Mutating a minibinder against a Braunvirinae DNA helicase

The target is a DNA helicase from Braunvirinae, possibly a single domain of it: MKLICTNVIKDFNDAFNKGSEYNATEFKNDMCLITGDRPHKNHDTFQALKCLDYVVIPGIATFKVTE

The starting binder is: MPSFAEILVELADNPSNSRSQILEIIIRIIKFISTSPLSEKEKKLVKNIISVIKYQIELYKEDGDDKRVAEYKRLKEELSIIAREKGIKIPIDQ

This is the structural model for those sequences.
Amino acid sequence: MKLICTNVIKDFNDAFNKGSEYNATEFKNDMCLITGDRPHKNHDTFQALKCLDYVVIPGIATFKVTE
Amino acid sequence: MPSFAEILVELADNPSNSRSQILEIIIRIIKFISTSPLSEKEKKLVKNIISVIKYQIELYKEDGDDKRVAEYKRLKEELSIIAREKGIKIPIDQ
């Protein structure tokens, strides 16, 4: 699944950038794992949840599924 | 009135200070679920939020961010207590 970042907090601009595209796992229980541009220390994936038409990493970033 | 899901997206879509923003999101979620009956979709969303918070706690533990770990653990515990009162099955230690 491919996502486009719609917003991200400043502290996580190393992993995600607004307007950039990212790979994610398919949804399972309305959750997925999103792979960022580079690891945040030892973490290259972030758990996110489906919320309306958005995919959300709470307090970190928002995404939309590309169509 | 905006739905619980709309509130979550709205708060997440207004980036500012990362530490203050996540705390405000969790506090608003706690207030919303404390004052309203929850649909099955909303219960699932609350369960998923708790799962994501647990994931973020482990991320910050590996970063050595002990302050954020402590804050998120406290908020996760508060949210879990309220979720259980609403009939959502949340393990006490997990």
């Amino acid at each position: 699944m491919k996502l486009i970042c719609t917003n991200v907090i400043k502290d996580f601009n190393d992993a995600f950038n607004k307007g950039s595209e990212y790979n994610a796992t398919e949804f399972k229980n309305d959750m997925c794992l999103i792979t960022g541009d580079r690891p945040h220390k030892n973490h290259d994936t972030f758990q996110a949840l489906k919320c309306l038409d958005y995919v959300v990493i709470p307090g970190i970033a928002t995404f939309k599924v590309t169509e | 009135m905006p739905s619980f899901a709309e509130i979550l997206v709205e708060l997440a879509d207004n980036p500012s200070n990362s530490r203050s923003q996540i705390l405000e999101i969790i506090i608003r979620i706690i207030k919303f679920i404390s004052t309203s009956p929850l649909s099955e979709k909303e219960k699932k969303l609350v369960k998923n939020i708790i799962s994501v918070i647990k994931y973020q706690i482990e991320l910050y533990k590996e970063d050595g961010d002990d302050k954020r770990v402590a804050e998120y653990k406290r908020l996760k515990e508060e949210l879990s207590i309220i979720a259980r009162e609403k009939g959502i099955k949340i393990p006490i230690d997990q």

All structures and effects described here come from computation, and none has been measured by experiment.

Round 1 applies L8Q/L45F/V52A/Y60K to the starting binder, the initial parent. The likely effect is that binding gets much weaker. In the parent, binder Leu8 and Leu45 flank target Cys51, Val52 rests against target Gln47, Leu49 and Pro58, and Tyr60 meets target Phe12. The variant cannot be placed reliably on the target. Shrinking Val52 could leave a hydrophobic gap, but no single mutation can be blamed.

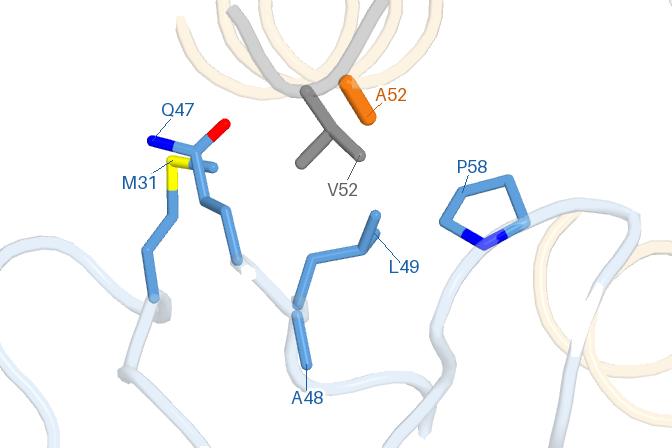
V52A beside target Gln47, Leu49 and Pro58, with the old side chain gray, the new one orange and target residues blue. These views use one predicted model apiece and draw its polar contacts as dashes; the text goes by what most predictions agree on, which may be fewer bonds.

Round 2 tests A5L/E6L/Y55W/L59S. Predicted affinity for the target after these mutations: sharply reduced. Again the docking is uncertain. The parent's Ala5 and Glu6 touch target Leu52, its Tyr55 hydrogen-bonds to target Thr45 while lying against Leu33, Phe46 and Gln47, and its Leu59 covers target His43 and Phe46. A bulkier ring combined with a small polar serine may fit this partly aromatic surface poorly.

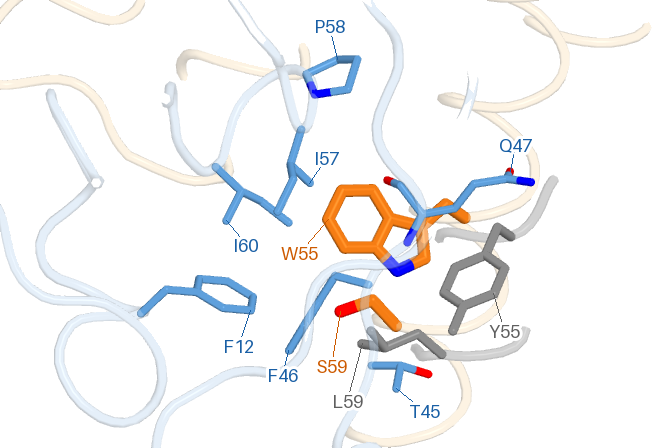
Y55W/L59S laid onto the parent's pose, near target Phe12, Thr45, Phe46 and Gln47.

Round 3 introduces I22G/I49V/Q56V/E62S. Benchmarked against the parent, the variant ranks about equally for predicted binding. Binder Val49 still reaches target Leu49, and Ser62 keeps the hydrogen bond to target His43. Gly22 nearly loses target Pro58 and Gly59, while Val56 trades a hydrogen bond to the Pro58 backbone for contact with target Ile60. A new salt bridge from binder Arg68 to target Asp11 may help offset the losses. The parent stays.

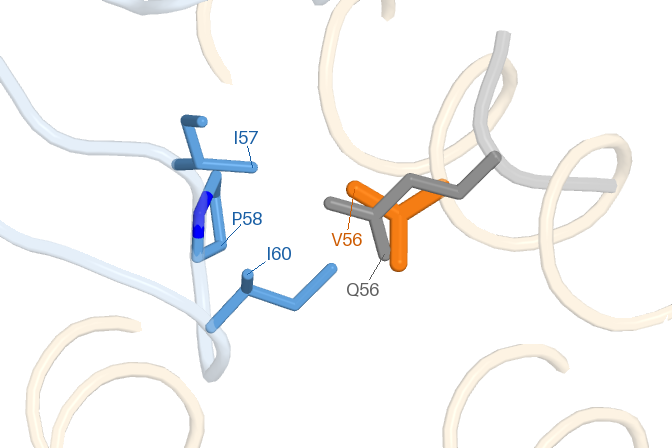
Q56V next to target Ile57, Pro58 and Ile60.

Round 4 makes A5R/L8Q/S16F/L45F. The likely effect is that binding gets stronger, and this variant becomes the parent. On the binder's third helix, Phe45 spans target Leu49 and Cys51, where leucine reached only Cys51; a broad ring plausibly covers this nonpolar patch better. Binder Gln8 adds target Leu52 to its Cys51 contact, loop residue Phe16 meets target Gly59, and Arg5 only grazes Leu52. The credit is shared, but the return of L8Q and L45F shifts suspicion for round 1 toward V52A and Y60K.

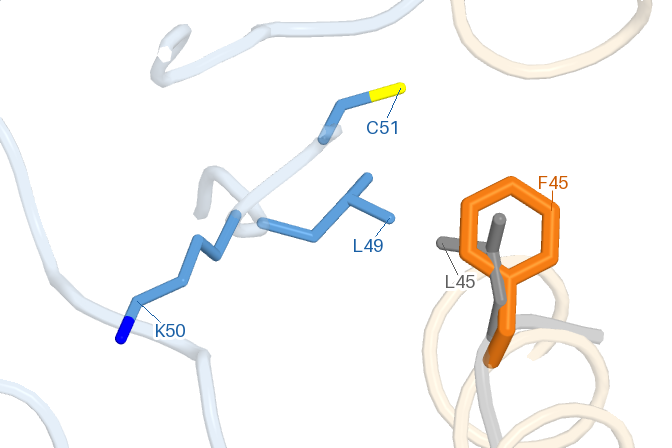
L45F alongside target Leu49, Lys50 and Cys51.

Round 5 tries A12V/N17I/S51G. Predicted affinity after this set: essentially unchanged, so the parent is retained. Binder Val12 touches target Cys51 as well as Tyr54, but lacks alanine's backbone hydrogen bond to target Thr62. Ile17, replacing a residue with no stable contact, just brushes target Ile9. Gly51 gives up serine's contact with target Met31 and hydrogen bond to Gln47. Small gains and losses may cancel.

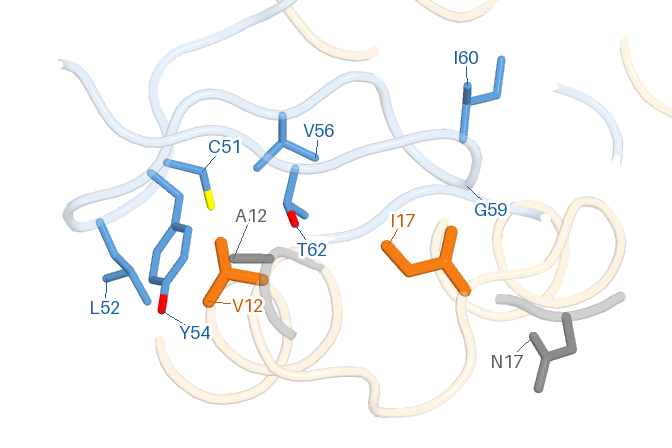
A12V/N17I with target Cys51, Tyr54, Gly59 and Thr62.

Round 6 applies L11M/Q56G/L59A/E62K. Against the parent, this variant ranks far lower for predicted binding. Binder Met11 keeps target Cys51 but loses Pro58. Gly56 forfeits target Pro58 and Ile60, and Ala59 no longer reaches target Phe12, His43 or Phe46. Lys62 drops the hydrogen bond to target His43 and only skims Asn42. Stripping so much contact from the third helix probably explains the decline.

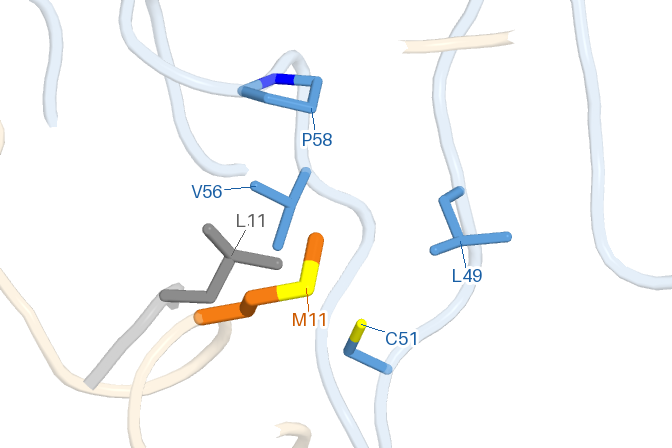
L11M near target Leu49, Cys51, Val56 and Pro58.

Round 7 tests R19H/Y55H/L59Y/E62L. The likely effect is that binding gets neither stronger nor weaker, and nothing is carried forward. Binder His19 loses arginine's salt bridge to target Asp11. His55 keeps target Phe46 and Gln47 but not the Thr45 hydrogen bonds, and Leu62 touches target His43 without bonding to it. Binder Tyr59, however, retains leucine's partners and adds target His40. A large ring may suit this aromatic cluster well enough to compensate.

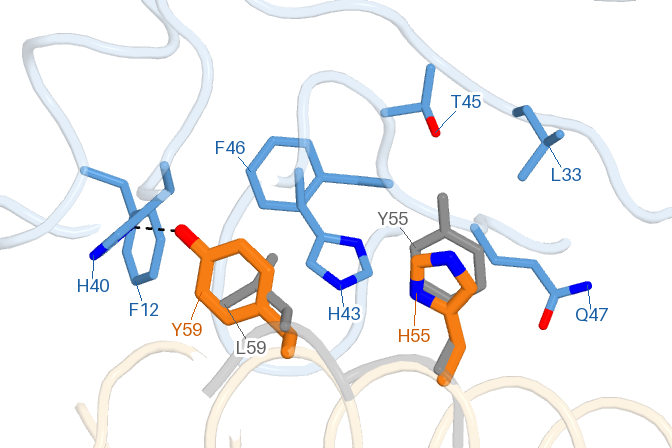
Y55H/L59Y among target Phe12, His40, His43, Thr45 and Phe46.

Round 8 introduces Q8K/V9I/L11R/P15Y. Predicted affinity after these mutations: greatly reduced. No dependable binding mode emerges. In the parent, binder Gln8, Val9 and Leu11 together cover target Cys51, Leu52 and Pro58, and Pro15 touches target Ala61. Bringing lysine and arginine onto that nonpolar surface could be costly, since charged groups resist losing their surrounding water.

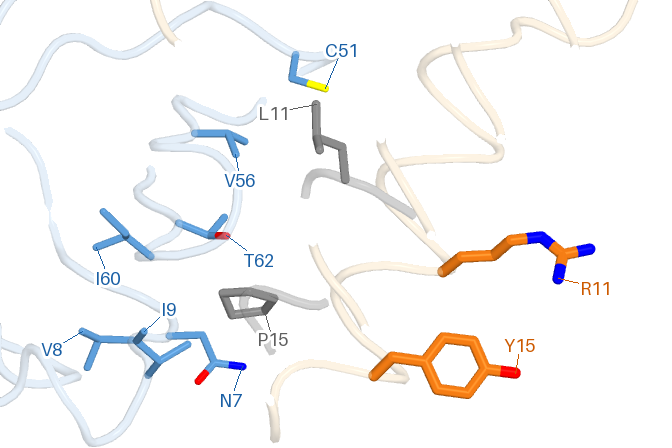
P15Y/L11R laid onto the parent's pose, near target Asn7, Ile9, Cys51 and Val56.

Round 9 makes M1S/V9E/P15E/K44Q. Benchmarked against the parent, the variant ranks higher for predicted binding and replaces it. Binder position 1 stays off the interface, Glu9 preserves the contact with target Leu52, and Glu15 leaves target Ala61 to brush Asn7. Gln44 keeps target Asn29 but loses the salt bridge to Asp30. Binder Asn14 gains a backbone hydrogen bond to target Asn7 as Ala12 loses its own to target Thr62. These exchanges do not clearly explain the gain.

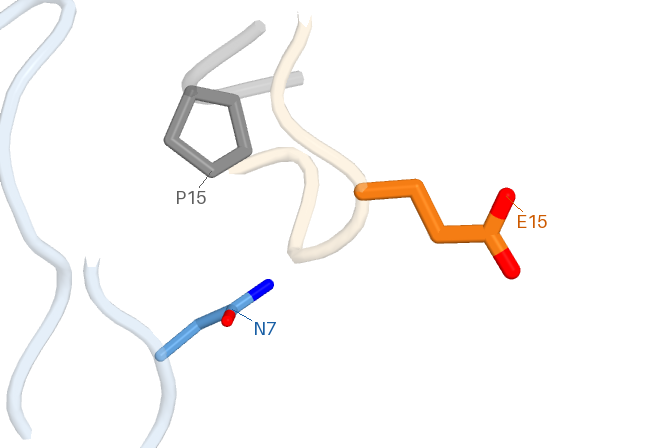
P15E near target Asn7, with the old binder laid onto the new pose.

Round 10 tries Q8L/F16K/Q44L. The likely effect is that binding stays about the same, leaving the parent in place. Binder Leu8 touches target Cys51 and Leu52 just as glutamine does, and Leu44 adds target Asp30 to Asn29. Lys16 abandons phenylalanine's contacts with target Ile9, Gly59, Ala61 and Thr62. Either that ring matters little or the leucines make up for it.

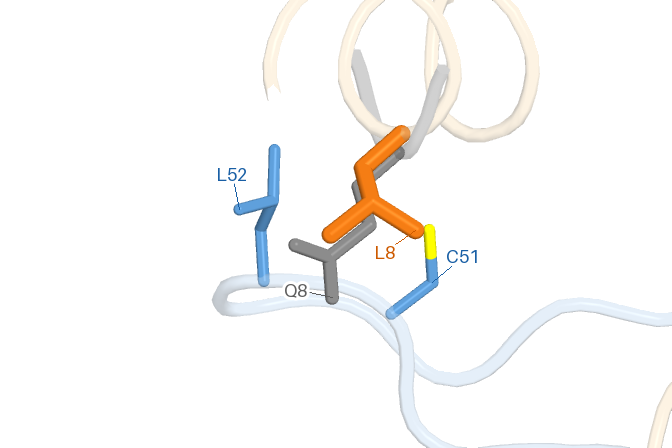
Q8L beside target Cys51 and Leu52.

Round 11 applies N14L/E15L/N48M/S51L. Predicted affinity after this set: much reduced. The modelled placement is unreliable. In the parent, binder Asn14 hydrogen-bonds to target Thr6 and Asn7, with Glu15 just grazing Asn7. Binder Asn48 bonds to the backbone of target Asn29, and Ser51 to target Gln47. Nonpolar replacements cannot supply those side-chain bonds, and the extra bulk at 48 and 51 may crowd target Met31.

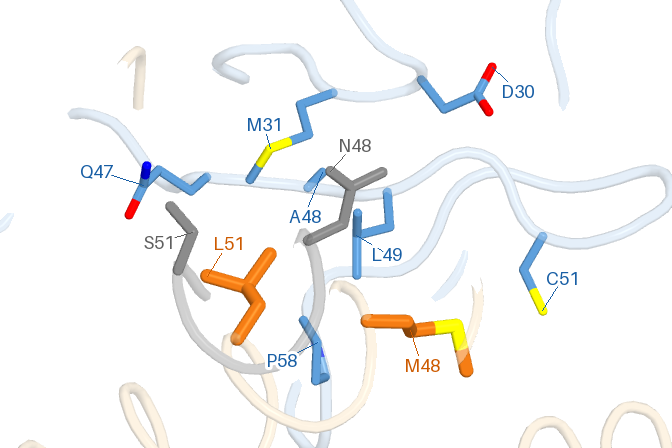
N48M/S51L facing target Met31, Gln47 and Leu49.

Round 12 tests N14R/R19S/E58D. Compared with the parent, the variant ranks higher for predicted binding and becomes the new parent. Binder Arg14 gives up the bonds to target Thr6 and Asn7, so these appear dispensable, pointing to the other mutations in round 11. Ser19 comes faintly into contact with target Ile9, Gly59 and Ile60, and position 58 remains off the interface. Binder Asp63 swaps a salt bridge with target Arg38 for a hydrogen bond to His43. The contacts offer no clear cause for the improvement.

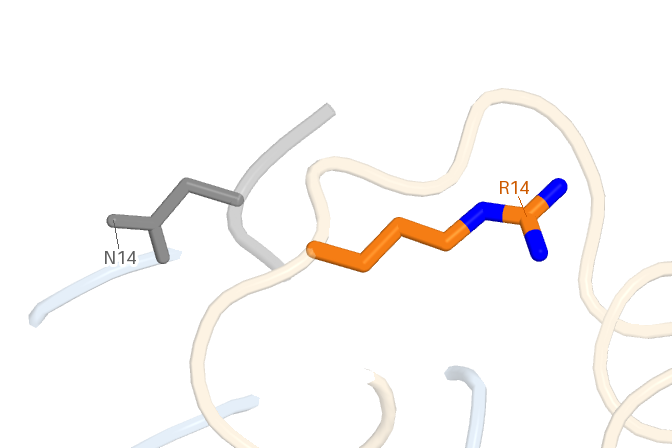
N14R with the old binder laid onto the new pose and no target residue close enough to draw.

Round 13 introduces A12F/D13E/V52L/Y60D. The likely effect is that binding gets much weaker. Binder Phe12 extends from target Tyr54 to Cys51 and Val56, and Leu52 adds target Met31 but loses the backbone hydrogen bond to Gln47. Glu13 loses a faint contact with Tyr54, and Asp60 lets go of target Phe12. Binder Leu11 and Gln56 both lose their hold on target Pro58, suggesting that the larger side chains disturb a close fit.

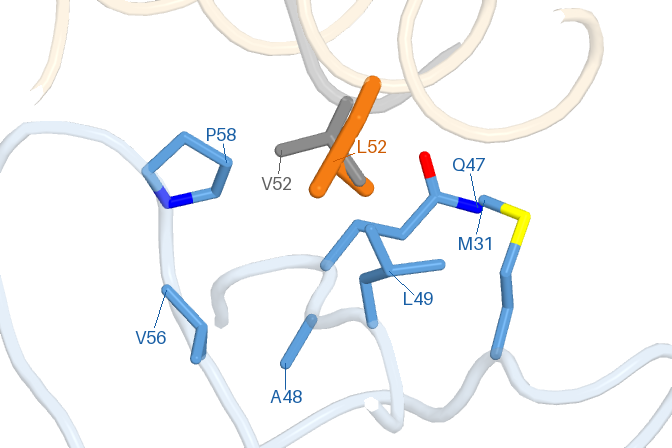
V52L among target Met31, Gln47, Ala48, Leu49 and Pro58.

Round 14 makes I22A/I25T/Q56I. Predicted affinity after these mutations: reduced. On the binder's second helix, Ala22 loses target Pro58 and scarcely reaches Gly59, while position 25 stays off the interface. Binder Ile56 lies against target Ile57, Pro58 and Ile60 but cannot donate glutamine's hydrogen bond to the Pro58 backbone. A poorer grip on this target loop is plausible, although round 3 tolerates similar losses.

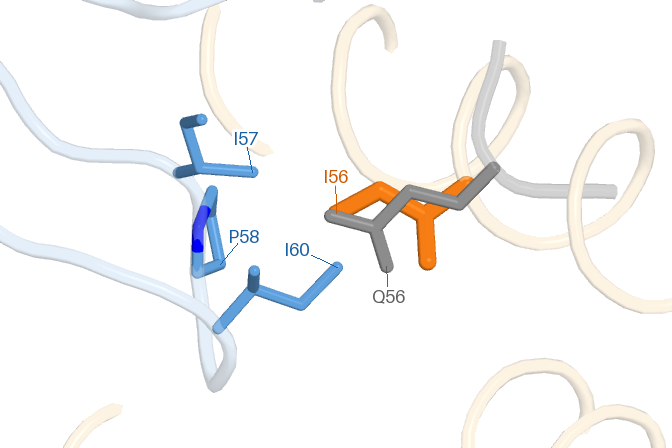
Q56I beside target Ile57, Pro58 and Ile60.

Round 15 tries Q8F/Q56V/D63Y. Benchmarked against the parent, the variant ranks far lower for predicted binding. Binder Phe8 adds target Tyr54 and Val56. Tyr63 trades a hydrogen bond to target His43 for one to the His40 backbone and nestles against Phe12, Lys41 and His43. Yet binder Val56 lacks the bond to target Pro58, and Leu11 loses both Cys51 and Pro58. The new rings may displace existing contacts, so a wider footprint need not help.

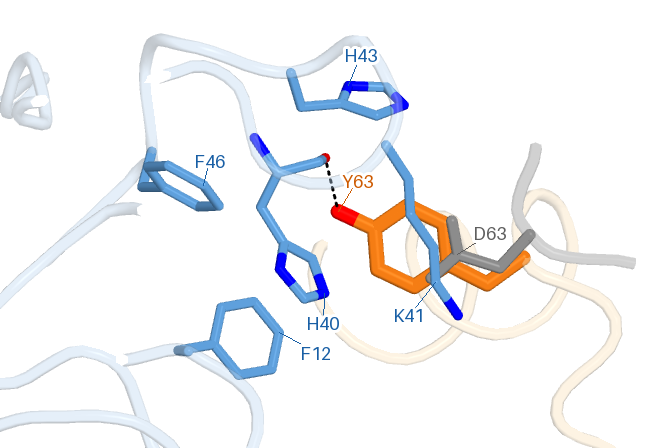
D63Y near target Phe12, His40, Lys41 and His43.

Round 16 applies I22A/R28N/Q56I. The likely effect is that binding gets weaker. Binder position 28 makes no lasting target contact either way. Ala22 again withdraws from target Pro58, and Ile56 touches Pro58 and Ile60 without the hydrogen bond. The repeat of round 14's outcome implicates the shared I22A/Q56I pair, without separating the two.

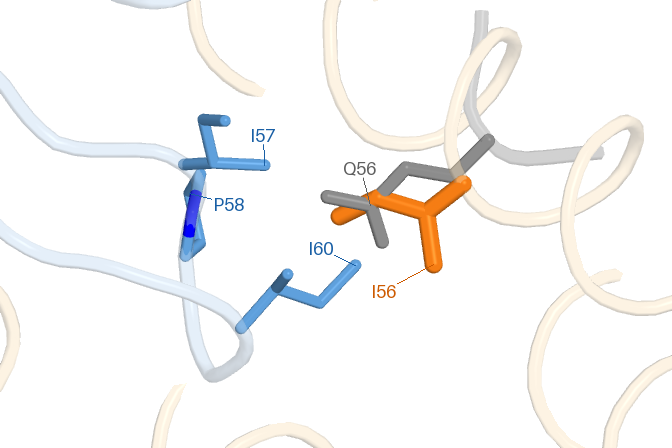
Q56I with target Ile57, Pro58 and Ile60.

Round 17 tests F45L/N48H/S51N. Predicted affinity after this set: sharply reduced. The variant finds no convincing position on the target. In the parent, binder Phe45, Asn48 and Ser51 line target Cys51, Leu49 and Met31, with hydrogen bonds to Asn29 and Gln47. Leucine at 45 docks well in the starting binder, so the larger residues at 48 and 51 are the likelier problem, even though both are polar.

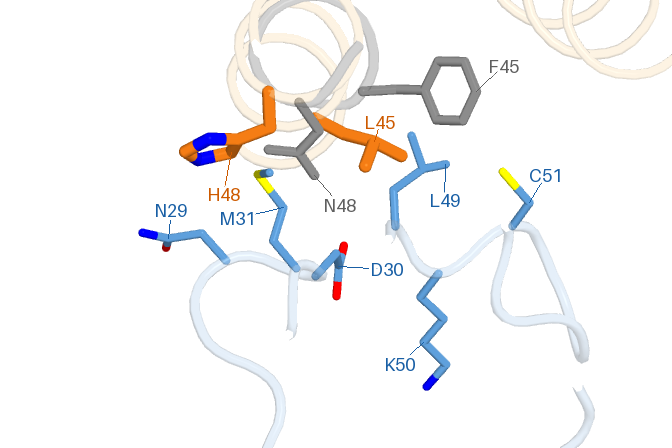
N48H/F45L near target Asn29, Met31, Leu49 and Cys51.

The best design is the round 12 variant, carrying A5R/L8Q/S16F/L45F, M1S/V9E/P15E/K44Q and N14R/R19S/E58D. Its interface is confidently modelled, and its predicted binding is far better than that of the start.

Its sequence is: SPSFREIQEELADREFNSSSQILEIIIRIIKFISTSPLSEKEKQFVKNIISVIKYQIDLYKEDGDDKRVAEYKRLKEELSIIAREKGIKIPIDQ

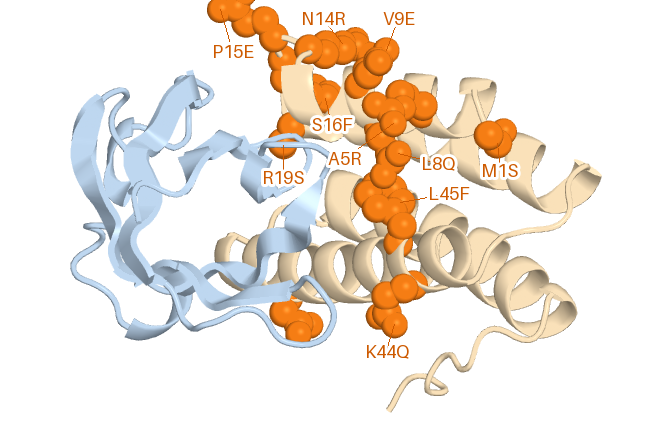
The whole final complex, with the target pale blue, the binder pale orange and side chains that differ from the start as orange spheres.

The predictions favor a binder whose third helix fits closely along the target's strands, with hydrophobic cover over target Leu49, Cys51 and Pro58. On the binder, that means Phe45, Leu11, Ile22, isoleucine or valine at 49, and valine rather than a smaller or larger residue at 52. They favor compact Asn48 and Ser51 for hydrogen bonds to target Asn29 and Gln47, and Gln56 for the Pro58 backbone, though the bonds from 51 and 56 can sometimes be spared. Against target Phe12, His43 and Phe46, they favor substantial side chains: Tyr55, leucine or tyrosine at 59, and Tyr60, with Glu62 and Asp63 bonding to His43.

Binder positions 9, 14, 19 and 44 accept polar replacements. The changes to avoid are enlarging 48 and 51 together, truncating 59, placing charge at 11 or 60, adding rings at 8 or 12, and pairing I22A with Q56I. Every mutation here is tested in a group, so these preferences remain inferences from predicted outcomes.